Variants of a nanobody against 8-oxo-dGTP diphosphatase

The target is 8-oxo-dGTP diphosphatase from Peptoniphilaceae: MSEMRRIYDENFNYQGYMKERSQPLAPEEYYVVAGVMVVSRGKLLITKRAAGKTFEHQWEFTMGSVVGEETPLEGALRELSEEVGISVTKNDVDLLGTLKEEQKHSKIFLLVKDVDKITMQASEVEDYRFVGKEELENMLARGEFAPPMAARIKTYLPKIGDKLSD

The starting nanobody, numbered sequentially rather than by an antibody scheme: QVQLQESGGGLVQPGGSLRLSCAASGFTINDYDMYWVRQAPEKGLEWVSTIGEGTDKGYYKDSVKGRFTVSRDNAKNTLYLQMNSLKPEDAAQYYCATLDIGPDTIIFYRGQGTQVTVSS

This is the structural model for those sequences.
Amino acid sequence: MSEMRRIYDENFNYQGYMKERSQPLAPEEYYVVAGVMVVSRGKLLITKRAAGKTFEHQWEFTMGSVVGEETPLEGALRELSEEVGISVTKNDVDLLGTLKEEQKHSKIFLLVKDVDKITMQASEVEDYRFVGKEELENMLARGEFAPPMAARIKTYLPKIGDKLSD
Amino acid sequence: QVQLQESGGGLVQPGGSLRLSCAASGFTINDYDMYWVRQAPEKGLEWVSTIGEGTDKGYYKDSVKGRFTVSRDNAKNTLYLQMNSLKPEDAAQYYCATLDIGPDTIIFYRGQGTQVTVSS
């Protein structure tokens, strides 16, 4: 059974129907992705994409498609739990913002919480790091992030920079 | 209007070389990070190389380091990828790309691509 995604227009209005992930989108059709930037002890949690995925072996933060009847926040927390084993409630995160991207709306949340254990989902994540501000900026400059993730990080770095050390 | 047009692909034997070109219009390539990405049949997009805005320094996927060189010619507004010592696993549709980052938007621009085939 394929995951079903709600279809929106460019203004984030639900169009009343869903499509499977494998179905092509018409130019006016948008789906939703949601994710969480995690800051632990002044460092951003980043994960390395596993082999076989688009932009394999490049770095990102936890993000994925919003599916079924879940809200964007519920989808973001589900992805966080599945990919890196962090389980938190809706009250623990704040919305950083919403981006309109090519045929998708991206909802990005912030979790500031000290995290001691990461449990990687091996099919999605092959490595993880906690990086401070200077190293993050160096990695961005070196092209180490998946290009869409680099763009999202650059967009929100001004909002989270004071929470990042070094 | 932003446009990217790749060229220079073709059929080459293992160990051979190709030079890909990407002519850009609608923006100045020196003002943006530029990427080479590739896609083999039934696979996702794969990052190959980045050249940062305002610099001649390239960054490369490990499997192509020492074999591929990214560069740009600002006078021609053209991005290049020199590919040496080509291997069968390098066969793919190659795209040049850039990201336009607005306050509330992100747009990923790429061209139609150019096919690289490596036959043994």
């Amino acid at each position: 059974m394929s995951e079903m995604r709600r279809i929106y227009d460019e203004n984030f209005n639900y169009q009343g129907y869903m499509k499977e992930r494998s179905q092509p989108l018409a130019p006016e059709e948008y789906y939703v992705v949601a994710g969480v930037m995690v800051v632990s002890r002044g460092k951003l949690l980043i994960t390395k994409r596993a082999a076989g995925k688009t932009f394999e072996h490049q770095w990102e933060f936890t993000m994925g498609s919003v599916v079924g009847e879940e809200t964007p926040l519920e989808g973001a927390l589900r992805e966080l739990s599945e990919e890196v084993g962090i389980s938190v409630t809706k009250n623990d995160v704040d919305l950083l913002g919403t981006l309109k991207e090519e045929q998708k709306h991206s909802k990005i949340f912030l979790l500031v919480k000290d995290v001691d254990k990461i449990t990687m989902q091996a099919s999605e994540v092959e490595d993880y790091r906690f990086v401070g501000k200077e190293e993050l900026e160096n990695m961005l400059a070196r092209g180490e992030f998946a290009p869409p993730m680099a763009a999202r990080i650059k967009t929100y770095l001004p909002k989270i920079g004071d929470k990042l050390s070094d | 209007q932003v446009q990217l047009q790749e060229s220079g692909g073709g059929l080459v034997q293992p160990g051979g070389s190709l030079r890909l070109s990407c002519a850009a219009s609608g923006f100045t390539i020196n003002d943006y990070d530029m990427y080479w990405v590739r896609q083999a049949p039934e696979k996702g997009l794969e990052w190959v190389s980045t050249i940062g805005e305002g610099t001649d320094k390239g960054y490369y996927k490990d499997s192509v380091k020492g074999r591929f060189t990214v560069s740009r010619d600002n006078a021609k507004n053209t991005l290049y990828l020199q590919m040496n010592s080509l291997k069968p696993e390098d066969a793919a549709q190659y795209y040049c790309a850039t990201l336009d980052i607005g306050p509330d938007t992100i747009i990923f621009y790429r061209g139609q691509g150019t096919q690289v085939t490596v036959s043994s």

All structures and binding effects here are computed, and none has been measured.

The first mutant is Y59Q, at a CDR2 tyrosine that rests against target A141 and R142. Predicted binding goes down. The glutamine variant cannot be placed reliably, so we can only infer that the ring's packing matters. The starting design remains our template, the best so far.

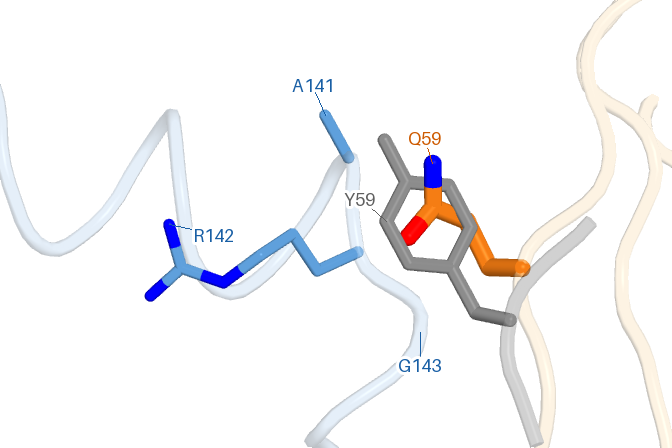
Y59Q beside target A141, R142 and G143, with the old side chain gray, the new one orange and target residues blue. Only one of the repeated predictions is pictured each time, with dashes for its possible hydrogen bonds; the text goes by what most predictions agree on, which may be fewer bonds.

Y59D/D104V changes the same tyrosine along with CDR3's D104, whose backbone hydrogen-bonds to that of target K100. The pair is predicted to be detrimental to binding. No dependable model of the complex emerges, and the two swaps cannot be judged separately.

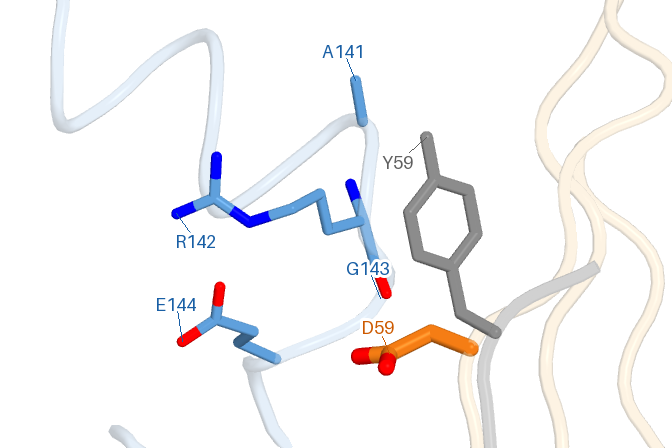
Y59D near target A141, R142, G143 and E144.

L99F alters a CDR3 leucine lying against target P147 and A151. If the nanobody takes this swap, its engagement will likely be enhanced. The phenylalanine keeps both contacts and also reaches target P148, probably because a broad aromatic face suits the adjacent proline rings. L99F enters the template.

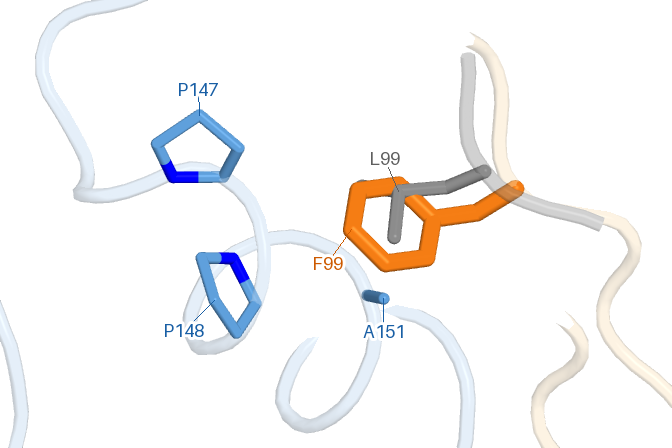
L99F with target P147, P148 and A151.

F108R replaces a CDR3 phenylalanine that only grazes target E102. Of template and mutant, the better predicted binder is the template, by far. The mutant has no trustworthy pose, and so faint a contact does not explain the loss. Perhaps the ring supports the loop's own conformation.

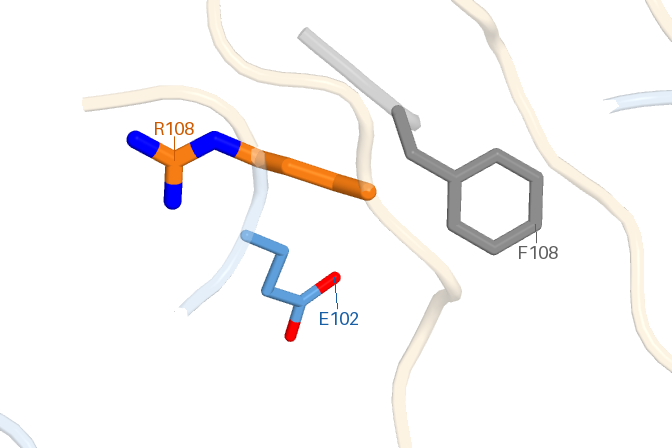
F108R beside target E102.

D104T returns to the residue that pairs with target K100 through the main chain. If we introduce it, we expect roughly steady binding. Threonine makes the same hydrogen bond, which suggests the aspartate side chain contributes little. The template keeps D104.

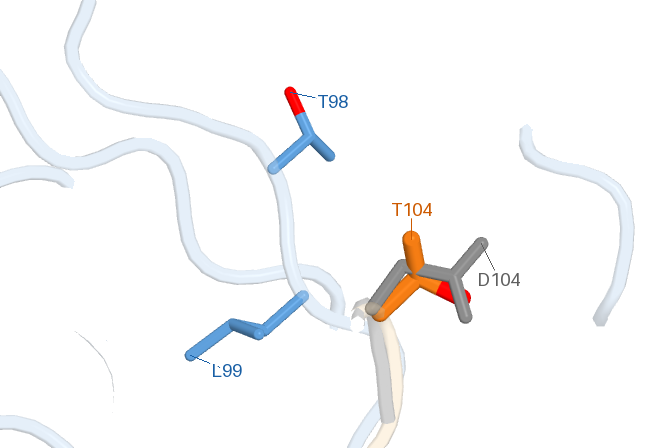
D104T near target T98 and L99.

I101Y/P103L changes two CDR3 residues: I101 sits against target A151, K154 and T155, while P103 brushes target L99 and T155. In predicted binding, this mutant is impaired. The tyrosine retains only target A151, the leucine makes no persistent contact, and binder I106 loses target E101. Either swap could be disturbing the loop's fit.

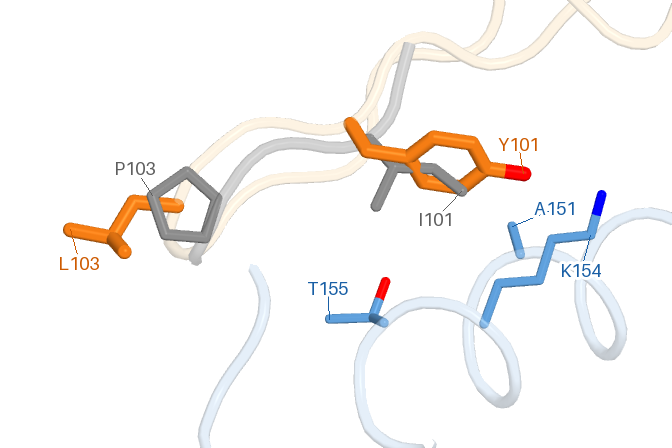
I101Y/P103L with target A151, K154 and T155.

D33Q replaces the CDR1 aspartate that forms a salt bridge with target K154. Predicted binding moves sharply upward. Glutamine hydrogen-bonds to that lysine and to the backbone of target L140, although binder W47 loses a contact with target F55. The likely advantage is that a longer amide can donate a hydrogen bond to a backbone carbonyl, which a carboxylate cannot. The template now carries D33Q/L99F.

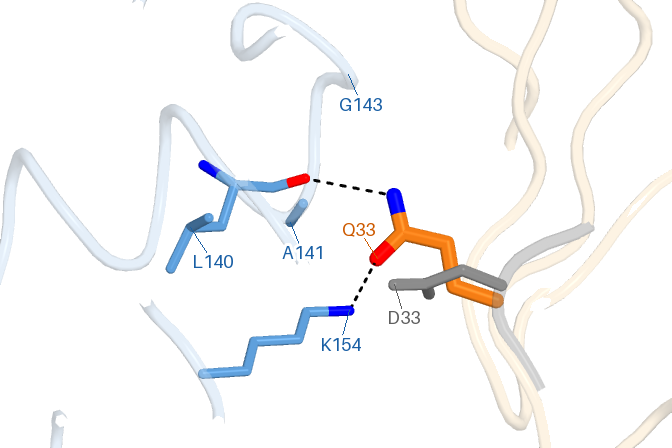
D33Q among target L140, A141, G143 and K154.

F99R exchanges the ring covering target P147, P148 and A151 for arginine. This is predicted to be severely detrimental to binding. No convincing pose results, presumably because a charged group is a poor partner for this nonpolar patch.

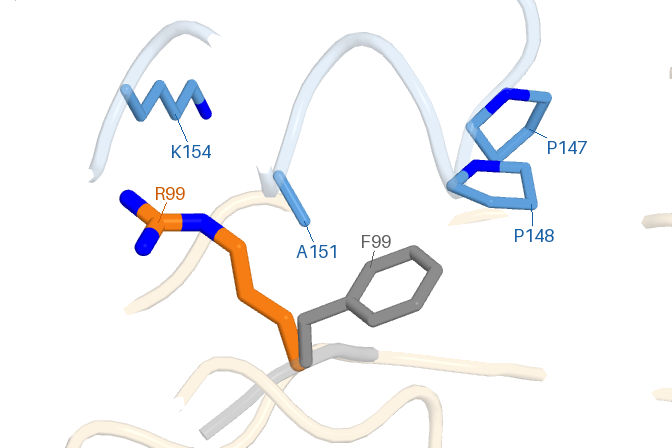
F99R overlaid on the template's pose, with target P147, P148, A151 and K154.

F99P/I106L changes that ring together with CDR3's I106, which nestles among target L99, E101, A151 and R152 and pairs with the backbone of target K100. With these swaps, engagement will likely be greatly impaired. The new contacts cannot be modelled with confidence. Proline removes the aromatic face and restricts the backbone, while leucine shifts a branch point in close quarters; either may be responsible.

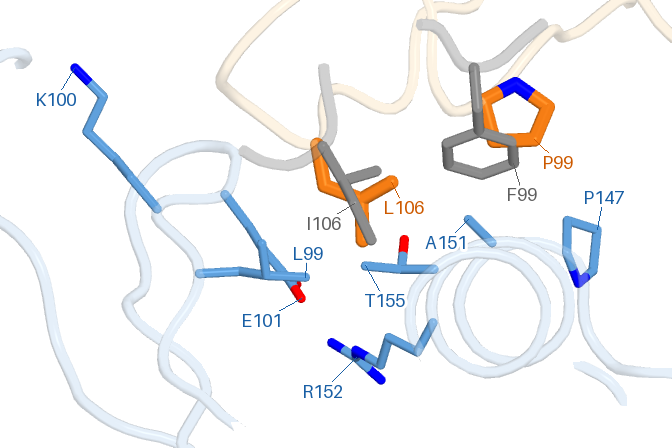
F99P/I106L with target residues including L99, K100, P147, A151 and R152.

Q33K/I107T alters the glutamine bonded to target L140 and K154, plus a CDR3 isoleucine with no lasting contact. Between template and mutant, neither is predicted to bind clearly better. Lysine keeps the bond to the target L140 backbone but not to K154, which now forms a salt bridge with binder E53. The threonine still makes no stable contact. The new bridge may offset the lost bond, and the template stands.

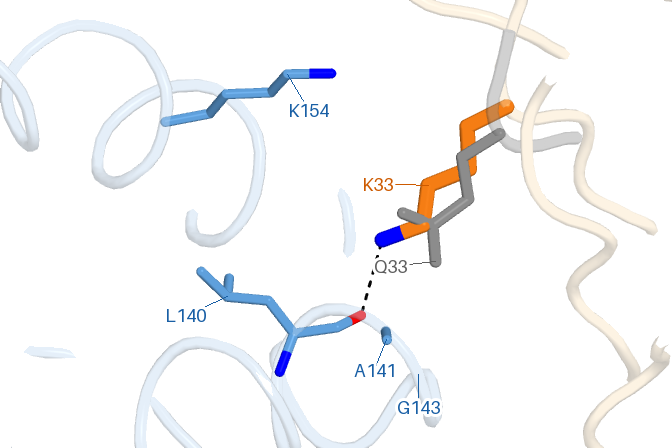
Q33K among target L140, A141, G143 and K154.

Y59E puts an acid in place of the tyrosine on target A141 and R142. Modelled binding is badly impaired. Glutamate touches only the arginine, and binder Q33 loses its bond to target L140. A complementary charge apparently cannot substitute for the ring's packing.

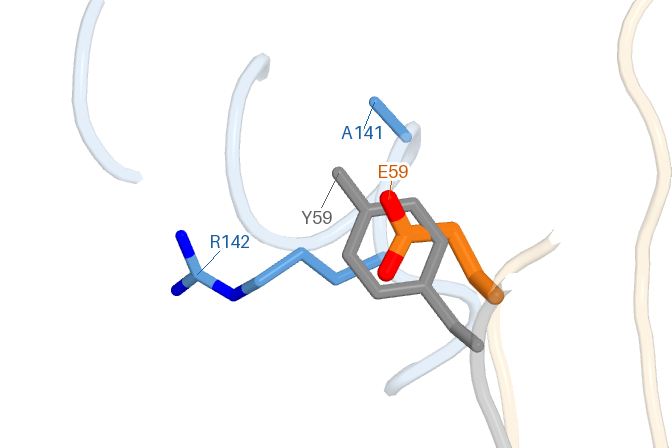
Y59E beside target A141 and R142.

Q33V/D104T changes the partner of target L140 and K154 and the backbone partner of target K100. The predicted direction for binding is steeply downward. Threonine keeps its bond, but valine loses both of glutamine's and instead touches target G143. The surroundings also rearrange: binder L45 releases target F55, binder W47 trades target G143 for F55, binder T50 meets target G143, and binder E53 pairs with the backbone of target A141. Since D104T alone is about neutral on the earlier template, the likelier cause is valine, whose side chain cannot hydrogen-bond.

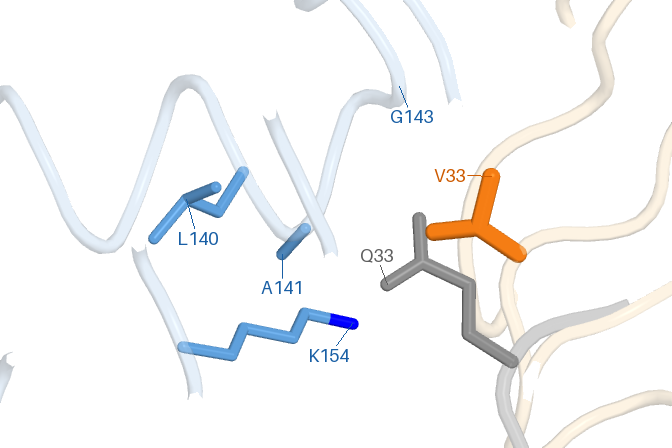
Q33V among target L140, A141, G143 and K154.

Y59E/D104Y replaces the ring on target A141 and R142 and the aspartate paired with target K100. The combination is predicted to be highly detrimental to binding. Glutamate again reaches only target R142, while the new tyrosine preserves the main-chain bond. Y59E alone does comparable harm, so we learn little about D104Y.

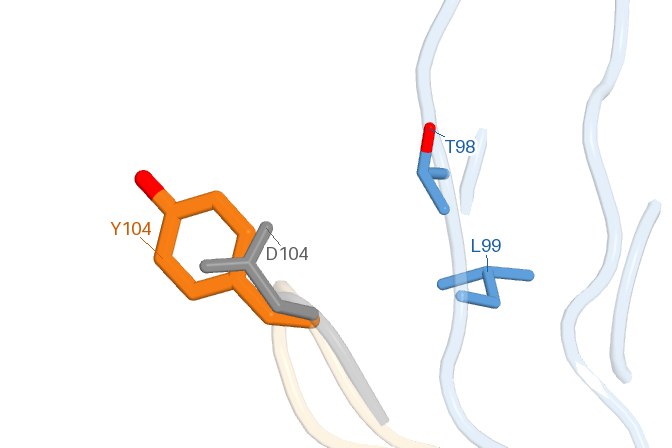
D104Y near target T98 and L99.

Y59S puts a small hydroxyl side chain where tyrosine meets target A141 and R142. If the nanobody takes it on, engagement will likely be much weaker. Serine touches target R142 and hydrogen-bonds to its backbone, but misses A141. One polar bond seems a poor exchange for the ring's surface.

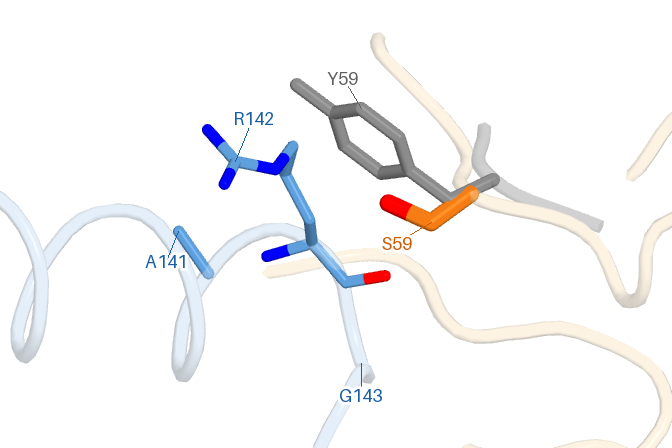
Y59S beside target A141, R142 and G143.

I29L/E53P changes one residue in CDR1 and one in CDR2, neither in steady contact with the target. Of template and mutant, the better predicted binder is the mutant. Neither new residue makes a lasting contact either, so the contacts do not explain the gain. Proline might stiffen CDR2, or leucine might settle CDR1, but neither is tested alone. Both join the template.

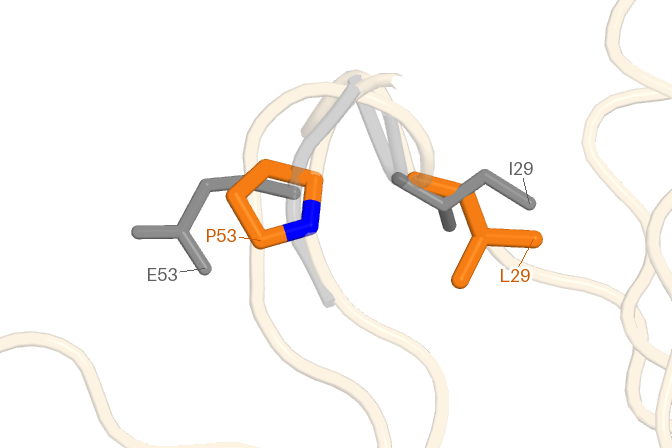
I29L/E53P, with no target residue near enough to be drawn.

Y59E/I101Y alters the tyrosine on target A141 and R142 and the isoleucine on target A151, K154 and T155. If we introduce both, we expect far looser binding. Glutamate keeps only target R142, and the new tyrosine only target A151. Binder W47 shifts from target G143 to F55, binder K61 forms a salt bridge with target E56, and binder T105 touches target K100. These additions apparently fail to make up for the lost packing.

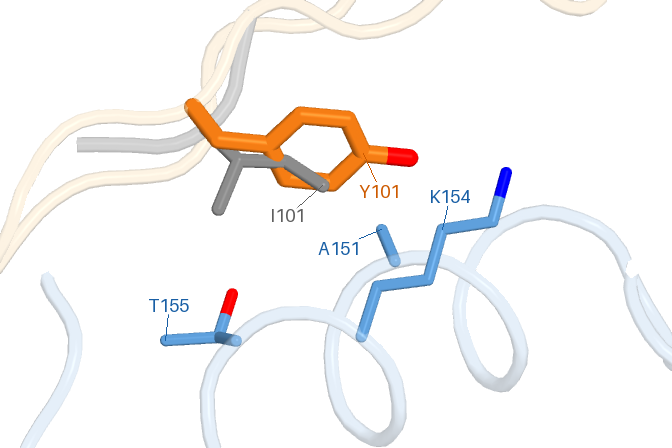
I101Y with target A151, K154 and T155.

The best design carries I29L/D33Q/E53P/L99F. Its interface is modelled confidently, and it is predicted to bind far better than the start: QVQLQESGGGLVQPGGSLRLSCAASGFTLNDYQMYWVRQAPEKGLEWVSTIGPGTDKGYYKDSVKGRFTVSRDNAKNTLYLQMNSLKPEDAAQYYCATFDIGPDTIIFYRGQGTQVTVSS

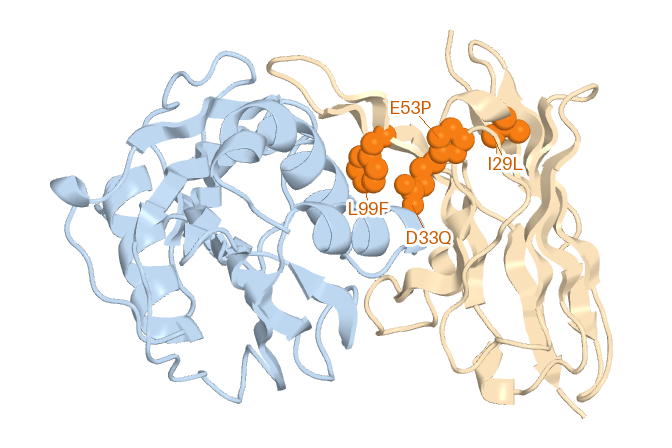
The final complex, target pale blue and nanobody pale orange, with side chains that differ from the start as orange spheres.

The predictions favor a binder that covers the target's helical surface with well-fitted nonpolar groups: phenylalanine at 99 over target P147, P148 and A151, tyrosine at 59 against target A141 and R142, and probably isoleucines at 101 and 106, though these are changed only in pairs. At binder position 33 they favor a long hydrogen-bond donor, and glutamine in the final model reaches target K154 and the backbones of L140 and A141. Binder 104 and 106 pair with target K100 through the main chain, and 104 tolerates threonine. Binder Y35, L45 and W47 complete the interface but are untested, while L29 and P53 are favored together without steady contact. The swaps to avoid, by these predictions, are nonaromatic polar or acidic residues at 59, arginine at 99 or 108, and probably valine at 33.